Side-chain changes in a nanobody modelled against a DUF433 protein

The target was a bacterial DUF433 domain-containing protein: MKPEQEEPLVVRDSDILGGIPVFAGTRVPVKTLTDYLEKGHPLDDFLDDFPTVRRAQAQRVLALLGQKLVEQIAA

The starting nanobody, numbered sequentially along its chain, was: QVQLVESGGGLVQAGGSLRLSCAASGFTFSSRARAWFRRAPGKEREFVAAIARKSGMQYYTDSVKGRFTISRDHAKNTVSLQMNSLRPEDTAVYYCARASGASFFKEEDDYSYWGQGTRVTVSA

Modelled complex:
Amino acid sequence: MKPEQEEPLVVRDSDILGGIPVFAGTRVPVKTLTDYLEKGHPLDDFLDDFPTVRRAQAQRVLALLGQKLVEQIAA
Amino acid sequence: QVQLVESGGGLVQAGGSLRLSCAASGFTFSSRARAWFRRAPGKEREFVAAIARKSGMQYYTDSVKGRFTISRDHAKNTVSLQMNSLRPEDTAVYYCARASGASFFKEEDDYSYWGQGTRVTVSA
Repeated sequence: MKPEQEEPLVVRDSDILGGIPVFAGTRVPVKTLTDYLEKGHPLDDFLDDFPTVRRAQAQRVLALLGQKLVEQIAA
Repeated sequence: QVQLVESGGGLVQAGGSLRLSCAASGFTFSSRARAWFRRAPGKEREFVAAIARKSGMQYYTDSVKGRFTISRDHAKNTVSLQMNSLRPEDTAVYYCARASGASFFKEEDDYSYWGQGTRVTVSA
């Protein structure tokens, strides 16, 4: 499927938190980012608390989530 | 060197309450994530609660949600665990921990500084 071999944004590894989805290269669950935003914390607070996550990674995950939602509704 | 000292443990009847406290001492007080873990006799140490450095977001293991509250006092360099509606299953040695670097998640490996532990016994 991937015409360009991009590095994964999110990975599962059974040795990391039992295989829940984490940001690639980190032990930080993707859900942690969305929990922060849902509670009204800005992205900068999340990045401060989890500095192994790069801003670009977090922003790309947020963009992908929005894109997926729009795709689901449009279908 | 950072040192963590727990206090507030003791014997309490089921349904009762205790407040654990964790004082940090040494030349550097960390504004890193702080956590409580516990070890029941014959069991591995398990995550109980954590509080994030910047946001103050609180995390709890499912068995204590609604009963335990983690909090911090920046002025006193303390983190506390208010334990209400205690059950015999909460009997354990409770350890206060401070994250290494910037990690604060629920795994023991996210924490590099540990206190000596304070014993909590909940009688039926």

Effects on binding were predicted by evaluating modelled interfaces, so structures and outcomes alike were computed rather than measured.

1. The first variant, p.Lys54Arg/p.Ser103Gly/p.Asp109Glu, altered CDR2 and CDR3 of a starting design whose contacts could not be reliably assigned. Our model estimated that these changes boosted binding, and the variant became the running best. Arg54 formed a salt bridge with target Asp45, lay against Asp48 and made a backbone hydrogen bond to Asp49. Glu109 paired with target Arg27, while Gly103 made only light contact. Longer charged side chains may have reached their partners more easily, although no change was tested alone.

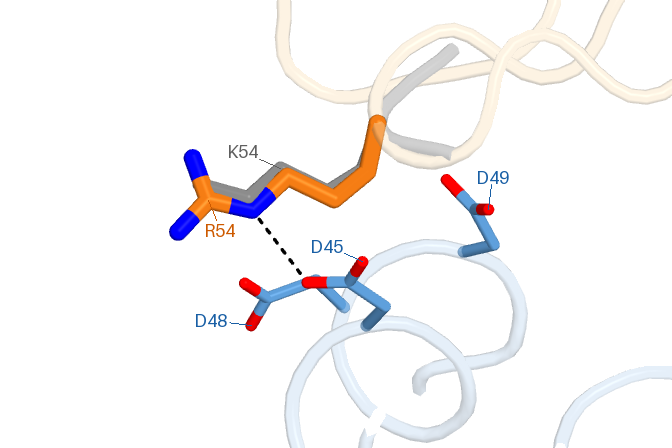
The p.Lys54Arg change, with the old side chain in gray, the new one in orange, and target Asp45, Asp48 and Asp49 in blue. In every panel, a dashed line is a polar contact in that particular model; the text goes by what most predictions agree on, which may be fewer bonds.

2. In p.Ser55Thr/p.Tyr59Asp/p.Asp110Arg, the original serine had hydrogen-bonded to target Tyr36 and Asp49, the tyrosine had grazed target Thr32 and Tyr36, and the aspartate had paired with target Arg27. The predicted outcome was a greatly destabilized complex. No reliable pose emerged. Charge reversal beside Arg27, crowding by the branched threonine and a new acid near an acidic surface were all plausible causes.

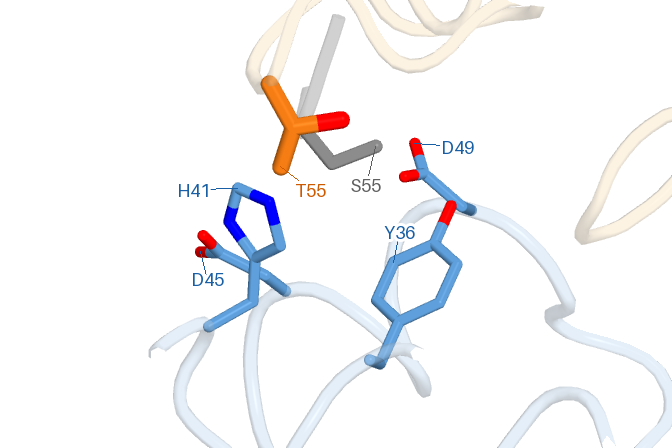
The p.Ser55Thr change, laid onto the earlier design's pose beside target Tyr36, His41 and Asp49.

3. Before p.Arg53Gly/p.Phe104Tyr/p.Glu107Asp, Phe104 rested against target Leu17, Pro29 and Phe50, while Arg53 lightly met target Asp49 and Glu107 skimmed target Leu17 and Arg27. The variant was predicted to bind about as well as the running best, and was not retained. Tyr104 kept the Leu17 and Pro29 contacts but lost Phe50 and a backbone hydrogen bond to Arg27, whereas Asp107 gained a salt bridge with Arg27. Gains and losses may have cancelled.

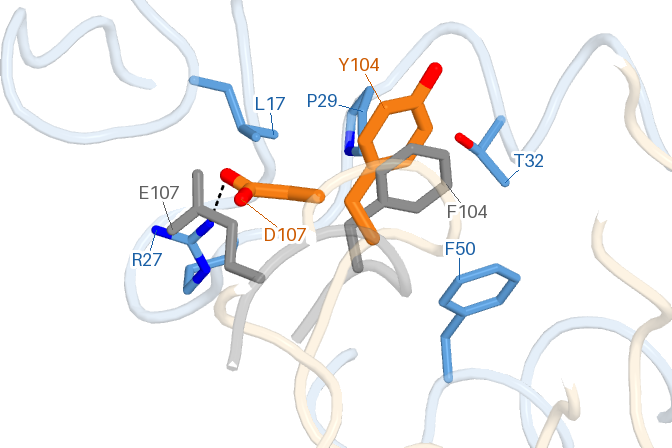
The p.Phe104Tyr/p.Glu107Asp changes with target Leu17, Arg27, Pro29 and Phe50.

4. Variant p.Ala102Gly/p.Phe104Gly removed that aromatic ring along with the methyl group of Ala102, whose backbone hydrogen-bonded to target Thr52. Our model estimated that binding diminished. The nanobody could not be placed with confidence, probably because glycine offered no side chain to cover the target's hydrophobic patch.

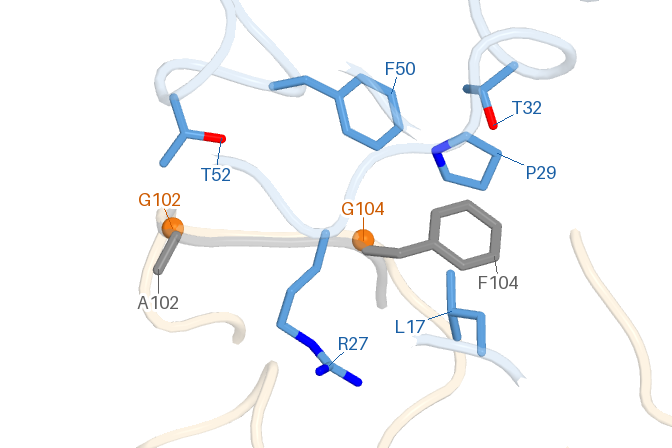
The p.Ala102Gly/p.Phe104Gly changes near target Leu17, Pro29, Phe50 and Thr52.

5. The changes p.Ser55Ile/p.Gly101Ala/p.Ala102Ser replaced the hydrogen-bonding serine, which also lay against target His41, and two small residues beside target Thr52. The computed outcome was strong destabilization, with no dependable pose. Isoleucine is bulkier than serine and lacks its hydroxyl, so it may have disrupted the bonds to target Tyr36 and Asp49, though the CDR3 changes could also have contributed.

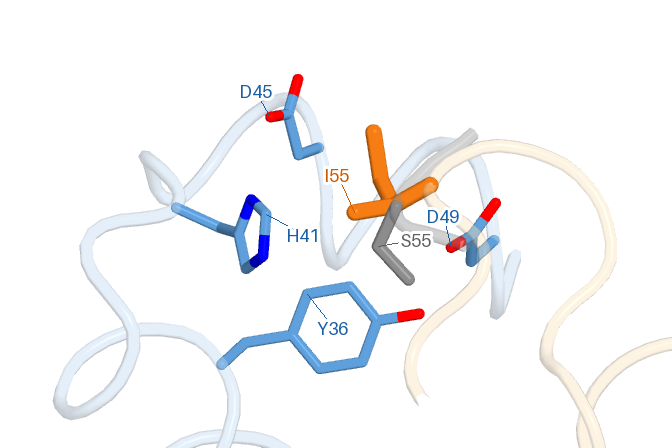
The p.Ser55Ile change among target Tyr36, His41, Asp45 and Asp49.

6. In p.Arg32Tyr/p.Gly101Tyr/p.Phe105Gly, the first two original residues had brushed target Pro51, and Phe105 had leaned on target Phe50. The target was expected to be bound less well than by the running best. The new contacts were uncertain, but lost hydrophobic contact at binder position 105 or added bulk at 101 could have been responsible.

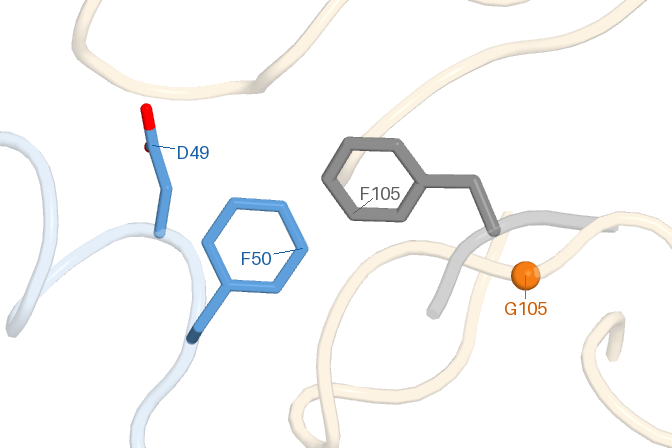
The p.Phe105Gly change beside target Asp49 and Phe50.

7. Variant p.Ser55Ile/p.Ala102Ser/p.Phe104Trp changed the serine bonded to target Tyr36 and Asp49, the alanine bonded to target Thr52, and the ring on the hydrophobic patch. Our model estimated that binding fell sharply, and it found no convincing arrangement. The two changes shared with variant 5 may have sufficed, so little could be concluded about tryptophan.

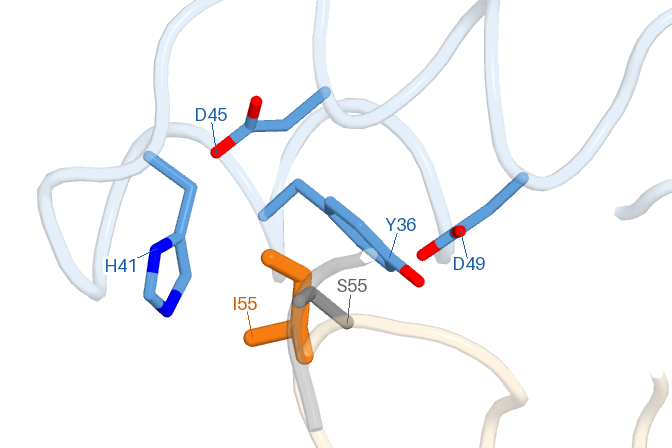
Target Tyr36, His41, Asp45 and Asp49 around the binder's p.Ser55Ile change.

8. The pair p.Ala102Tyr/p.Gly103Leu enlarged the alanine at target Thr52 and a glycine that skirted target Arg27, Val28 and Phe50. The predicted outcome was a less stable complex. Its geometry was unresolved, but this stretch of CDR3 may have needed small residues to approach the target.

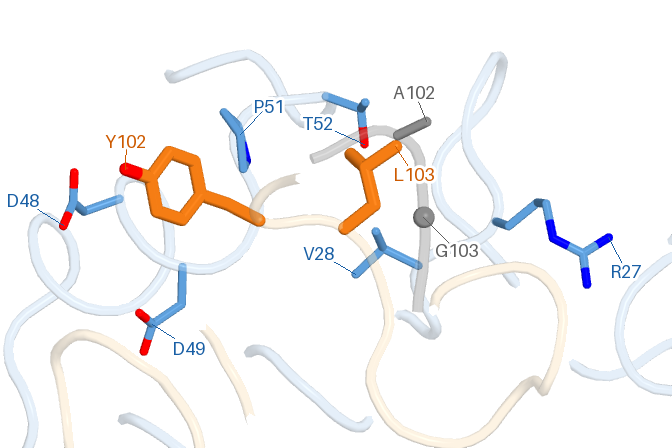
The p.Ala102Tyr/p.Gly103Leu changes with target Arg27, Val28, Pro51 and Thr52.

9. Before p.Ser31Arg/p.Glu109Trp, Ser31 had no consistent target contact, whereas Glu109 formed a salt bridge with target Arg27. Binding was predicted to be weaker than for the running best, and the pose was indeterminate. Tryptophan cannot supply a negative charge, making the lost ion pair the likelier cause.

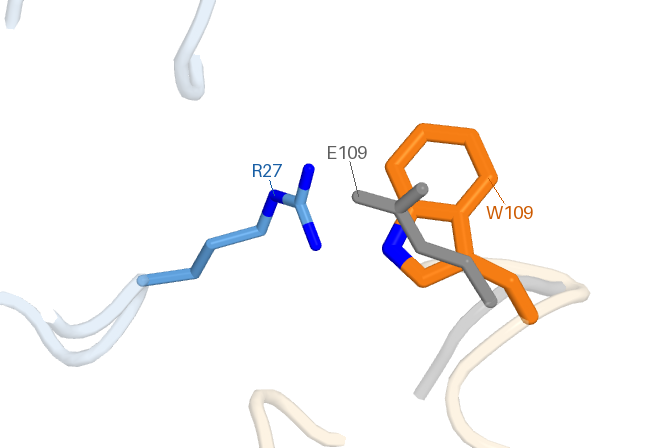
The p.Glu109Trp change next to target Arg27.

10. Variant p.Ala99Gln/p.Ala102Gly/p.Phe105Leu altered an alanine with no regular partner, the alanine bonded to target Thr52, and the ring against target Phe50. Our model estimated that binding improved, and this became the running best. Gln99 just reached target Asp49, Gly102 kept the backbone bond, and Leu105 still met Phe50, suggesting that an aliphatic side chain sufficed there. The contacts did not explain the gain, since salt bridges from Arg54 to target Asp45 and from Asp110 to target Arg27 disappeared.

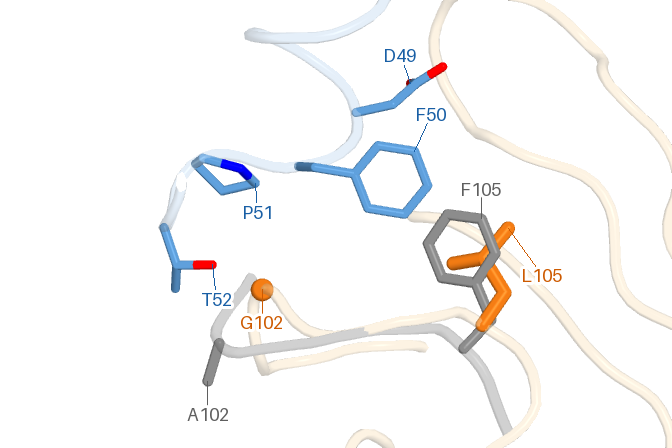
The p.Ala102Gly/p.Phe105Leu changes along target Asp49, Phe50, Pro51 and Thr52.

11. The changes p.Ser55Glu/p.Tyr59Pro/p.Phe104Trp replaced two residues touching target Tyr36 and the ring on target Leu17, Pro29 and Phe50. The computed outcome was severe destabilization, without a trustworthy pose. Glutamate may have been repelled by target Asp49, proline may have distorted the binder's backbone, and tryptophan may have been too large.

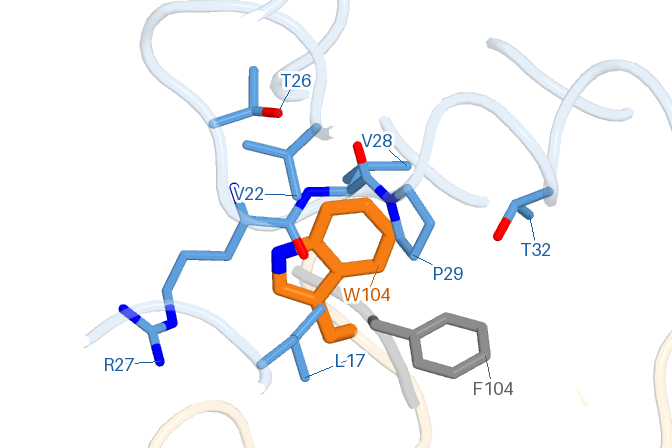
The p.Phe104Trp change, laid onto the earlier design's pose near target Leu17, Arg27, Val28 and Pro29.

12. When p.Arg53Gly/p.Tyr59Asp was introduced, Arg53 had a salt bridge with target Asp48 and a backbone bond to Asp49, while Tyr59 only grazed target Thr32 and Tyr36. The variant was expected to bind far less well than the running best. No clear placement was found. Because variant 3 had tolerated Gly53, suspicion fell on Asp59, which may have brought an unfavorable charge or removed support for CDR2.

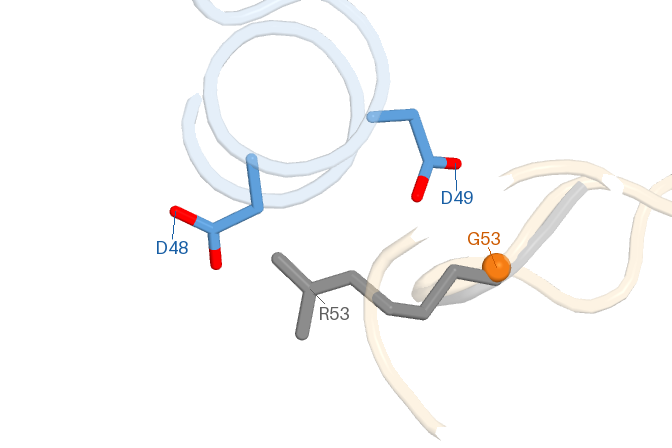
The p.Arg53Gly change beside target Asp48 and Asp49.

13. In p.Ala52Pro/p.Arg54Lys/p.Phe104Gly, the alanine had lightly met target Tyr36 and Asp49, the arginine had paired with target Asp48, and the phenylalanine had covered the hydrophobic patch. Our model estimated that binding diminished. Pro52 settled against Asp49 and Lys54 kept the salt bridge, but lost contact with target Asp45. Gly104 merely skimmed target Arg27 and Val28. Losing the ring probably outweighed new polar contacts from binder Glu107 and Asp110.

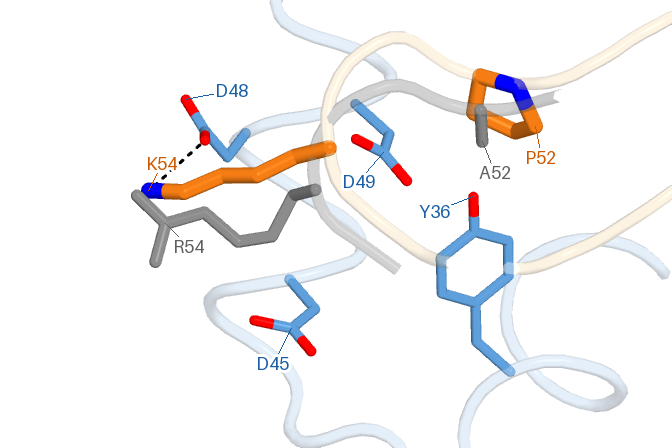
The p.Ala52Pro/p.Arg54Lys changes with target Tyr36, Asp45, Asp48 and Asp49.

14. Variant p.Ala52Pro/p.Arg53Ala changed the same lightly contacting alanine and the arginine paired with target Asp48. The predicted outcome was a stabilized complex, and the variant became the running best. Pro52 pressed against target Asp49, and Ala53 kept the backbone bond to it while giving up the salt bridge. In CDR3, Phe104 lay against target Arg27 and Asp110 paired with it again, although Gly102 and Phe104 lost their backbone bonds. Proline may have stiffened CDR2 in a suitable shape.

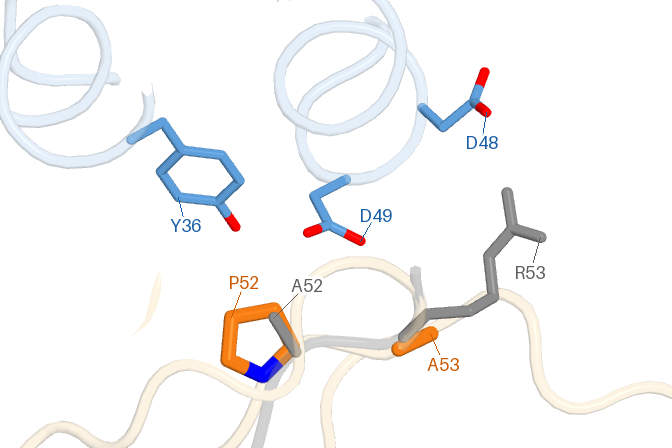
The p.Ala52Pro/p.Arg53Ala changes near target Tyr36, Asp48 and Asp49.

15. Before p.Pro52Asn/p.Arg54Gly/p.Gly102Ser, Pro52 rested on target Asp49, Arg54 bridged target Asp45 and Asp48, and Gly102 brushed target Arg27 and Thr52. Predicted binding was much weaker than for the running best, and no pose was credible. Removing arginine's charge from the acidic patch was a likely cause, perhaps compounded by a looser CDR2.

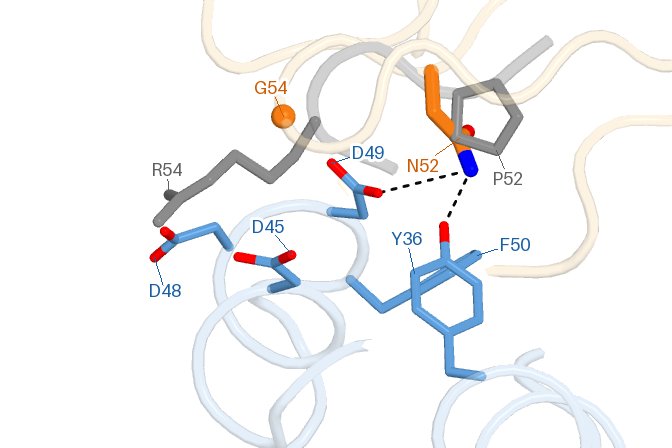
The p.Pro52Asn/p.Arg54Gly changes among target Tyr36, Asp45, Asp48 and Asp49.

16. The pair p.Arg54Lys/p.Phe104Gly replaced that bridging arginine and a ring now touching target Leu17, Arg27, Val28, Pro29, Thr32 and Phe50. Our model estimated that binding dropped steeply. Lys54 kept a salt bridge with target Asp48 but not Asp45, and Gly104 retained only a slight contact with Arg27. The uncovered hydrophobic patch probably mattered, as in variants 4 and 13, and lysine's compact amine may have spanned neighboring acids less well than arginine's broad guanidinium group.

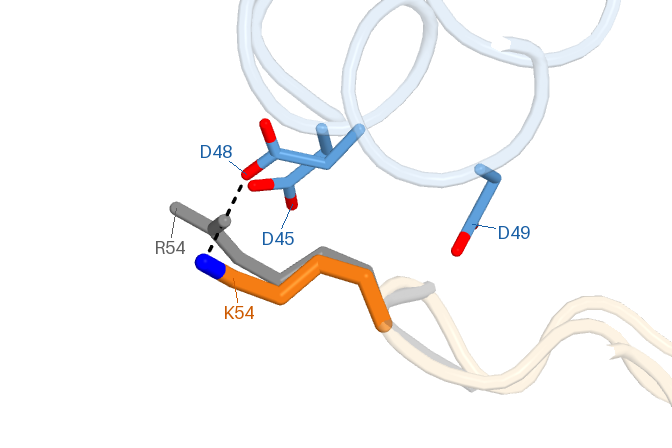
The p.Arg54Lys change facing target Asp45, Asp48 and Asp49.

17. Variant p.Arg54Tyr/p.Ser55His/p.Gly101Phe put rings in place of the arginine at the acidic patch, the serine bonded to target Tyr36 and Asp49, and the glycine near target Pro51 and Thr52. The computed outcome was a far less stable complex of uncertain geometry. Lost charge pairing and crowding at two formerly small residues could each have contributed.

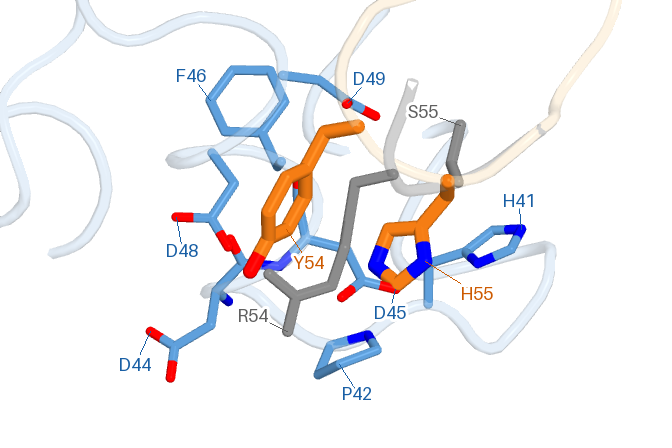
The p.Arg54Tyr/p.Ser55His changes, laid onto the earlier design's pose beside target His41, Asp45, Asp48 and Asp49.

18. In p.Ala53Arg/p.Ser55Tyr, the alanine had made a backbone bond to target Asp49, and the serine had nestled among target Tyr36, His41 and Asp49. The target was expected to be bound much less well than by the running best. Arg53 regained its salt bridge with target Asp48, but Tyr55 lay against target Asp45, Asp48 and Asp49, away from Tyr36 and His41. Binder Arg54 lost its close fit against Asp45 and Asp48, suggesting that tyrosine was too large for the serine's site and intruded on its neighbor's.

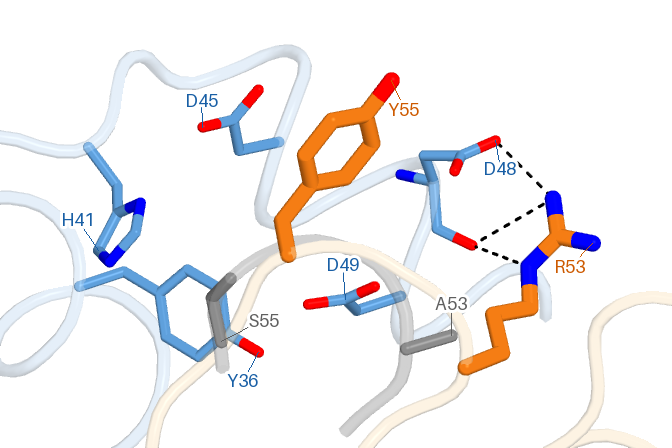
The p.Ala53Arg/p.Ser55Tyr changes with target Tyr36, His41, Asp45, Asp48 and Asp49.

19. The changes p.Phe104Tyr/p.Glu107Met/p.Asp110Pro altered the ring on the hydrophobic patch and two acids paired with target Arg27, of which Glu107 also hydrogen-bonded to the backbone of target Leu17. Our model estimated that binding was greatly diminished, and it gave no reliable placement. Since variant 3 had tolerated Tyr104, the lost charges or proline's constraint on the loop seemed likelier causes.

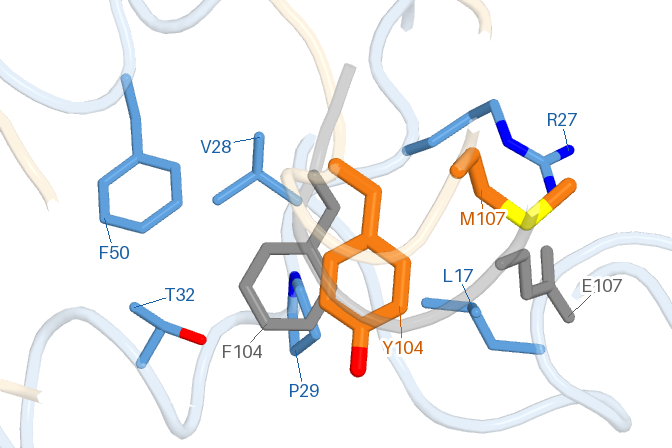
The p.Phe104Tyr/p.Glu107Met changes near target Leu17, Arg27, Pro29 and Phe50.

The best design overall was variant 14, which carried p.Ala52Pro/p.Arg53Ala/p.Lys54Arg/p.Ala99Gln/p.Ala102Gly/p.Ser103Gly/p.Phe105Leu/p.Asp109Glu. It was predicted to bind far better than the starting nanobody, through an interface modelled with moderate confidence.

Its sequence was: QVQLVESGGGLVQAGGSLRLSCAASGFTFSSRARAWFRRAPGKEREFVAAIPARSGMQYYTDSVKGRFTISRDHAKNTVSLQMNSLRPEDTAVYYCARQSGGGFLKEEEDYSYWGQGTRVTVSA

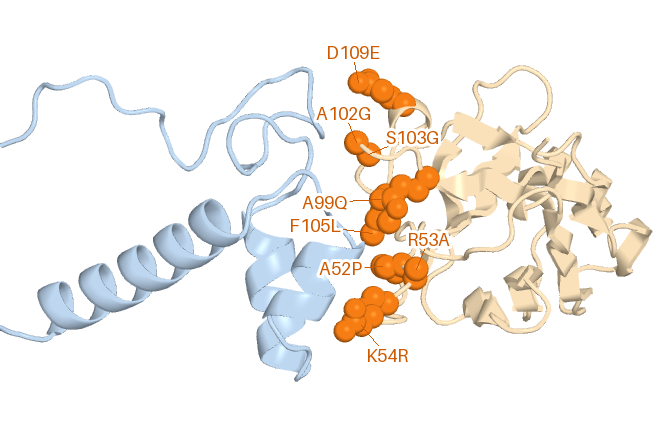
The whole final complex, with the target in pale blue, the binder in pale orange, and side chains that differ from the start as orange spheres.

In CDR2, the predictions favored a close fit to the target's acidic helix. This meant arginine at binder position 54 to pair with target Asp45 and Asp48, and a small hydroxyl-bearing serine at 55 to bond with target Tyr36 and Asp49. Proline at 52 and alanine at 53 were favored together, the latter contributing through its backbone. Binder Met57, never varied, lay against target Asp35, Tyr36 and His41.

In CDR3, the predictions favored an aromatic ring at 104 over target Leu17, Pro29 and Phe50, a hydrophobic residue such as leucine at 105, and acids at 107, 109 and 110 around target Arg27, with glycines at 101 to 103. They disfavored variants that enlarged binder Ser55 or those glycine positions, stripped the side chain from 104 or 105, removed the charges facing the acidic helix or Arg27, or put aspartate or proline in place of binder Tyr59. Because every variant combined changes, these preferences for individual positions remained inferences.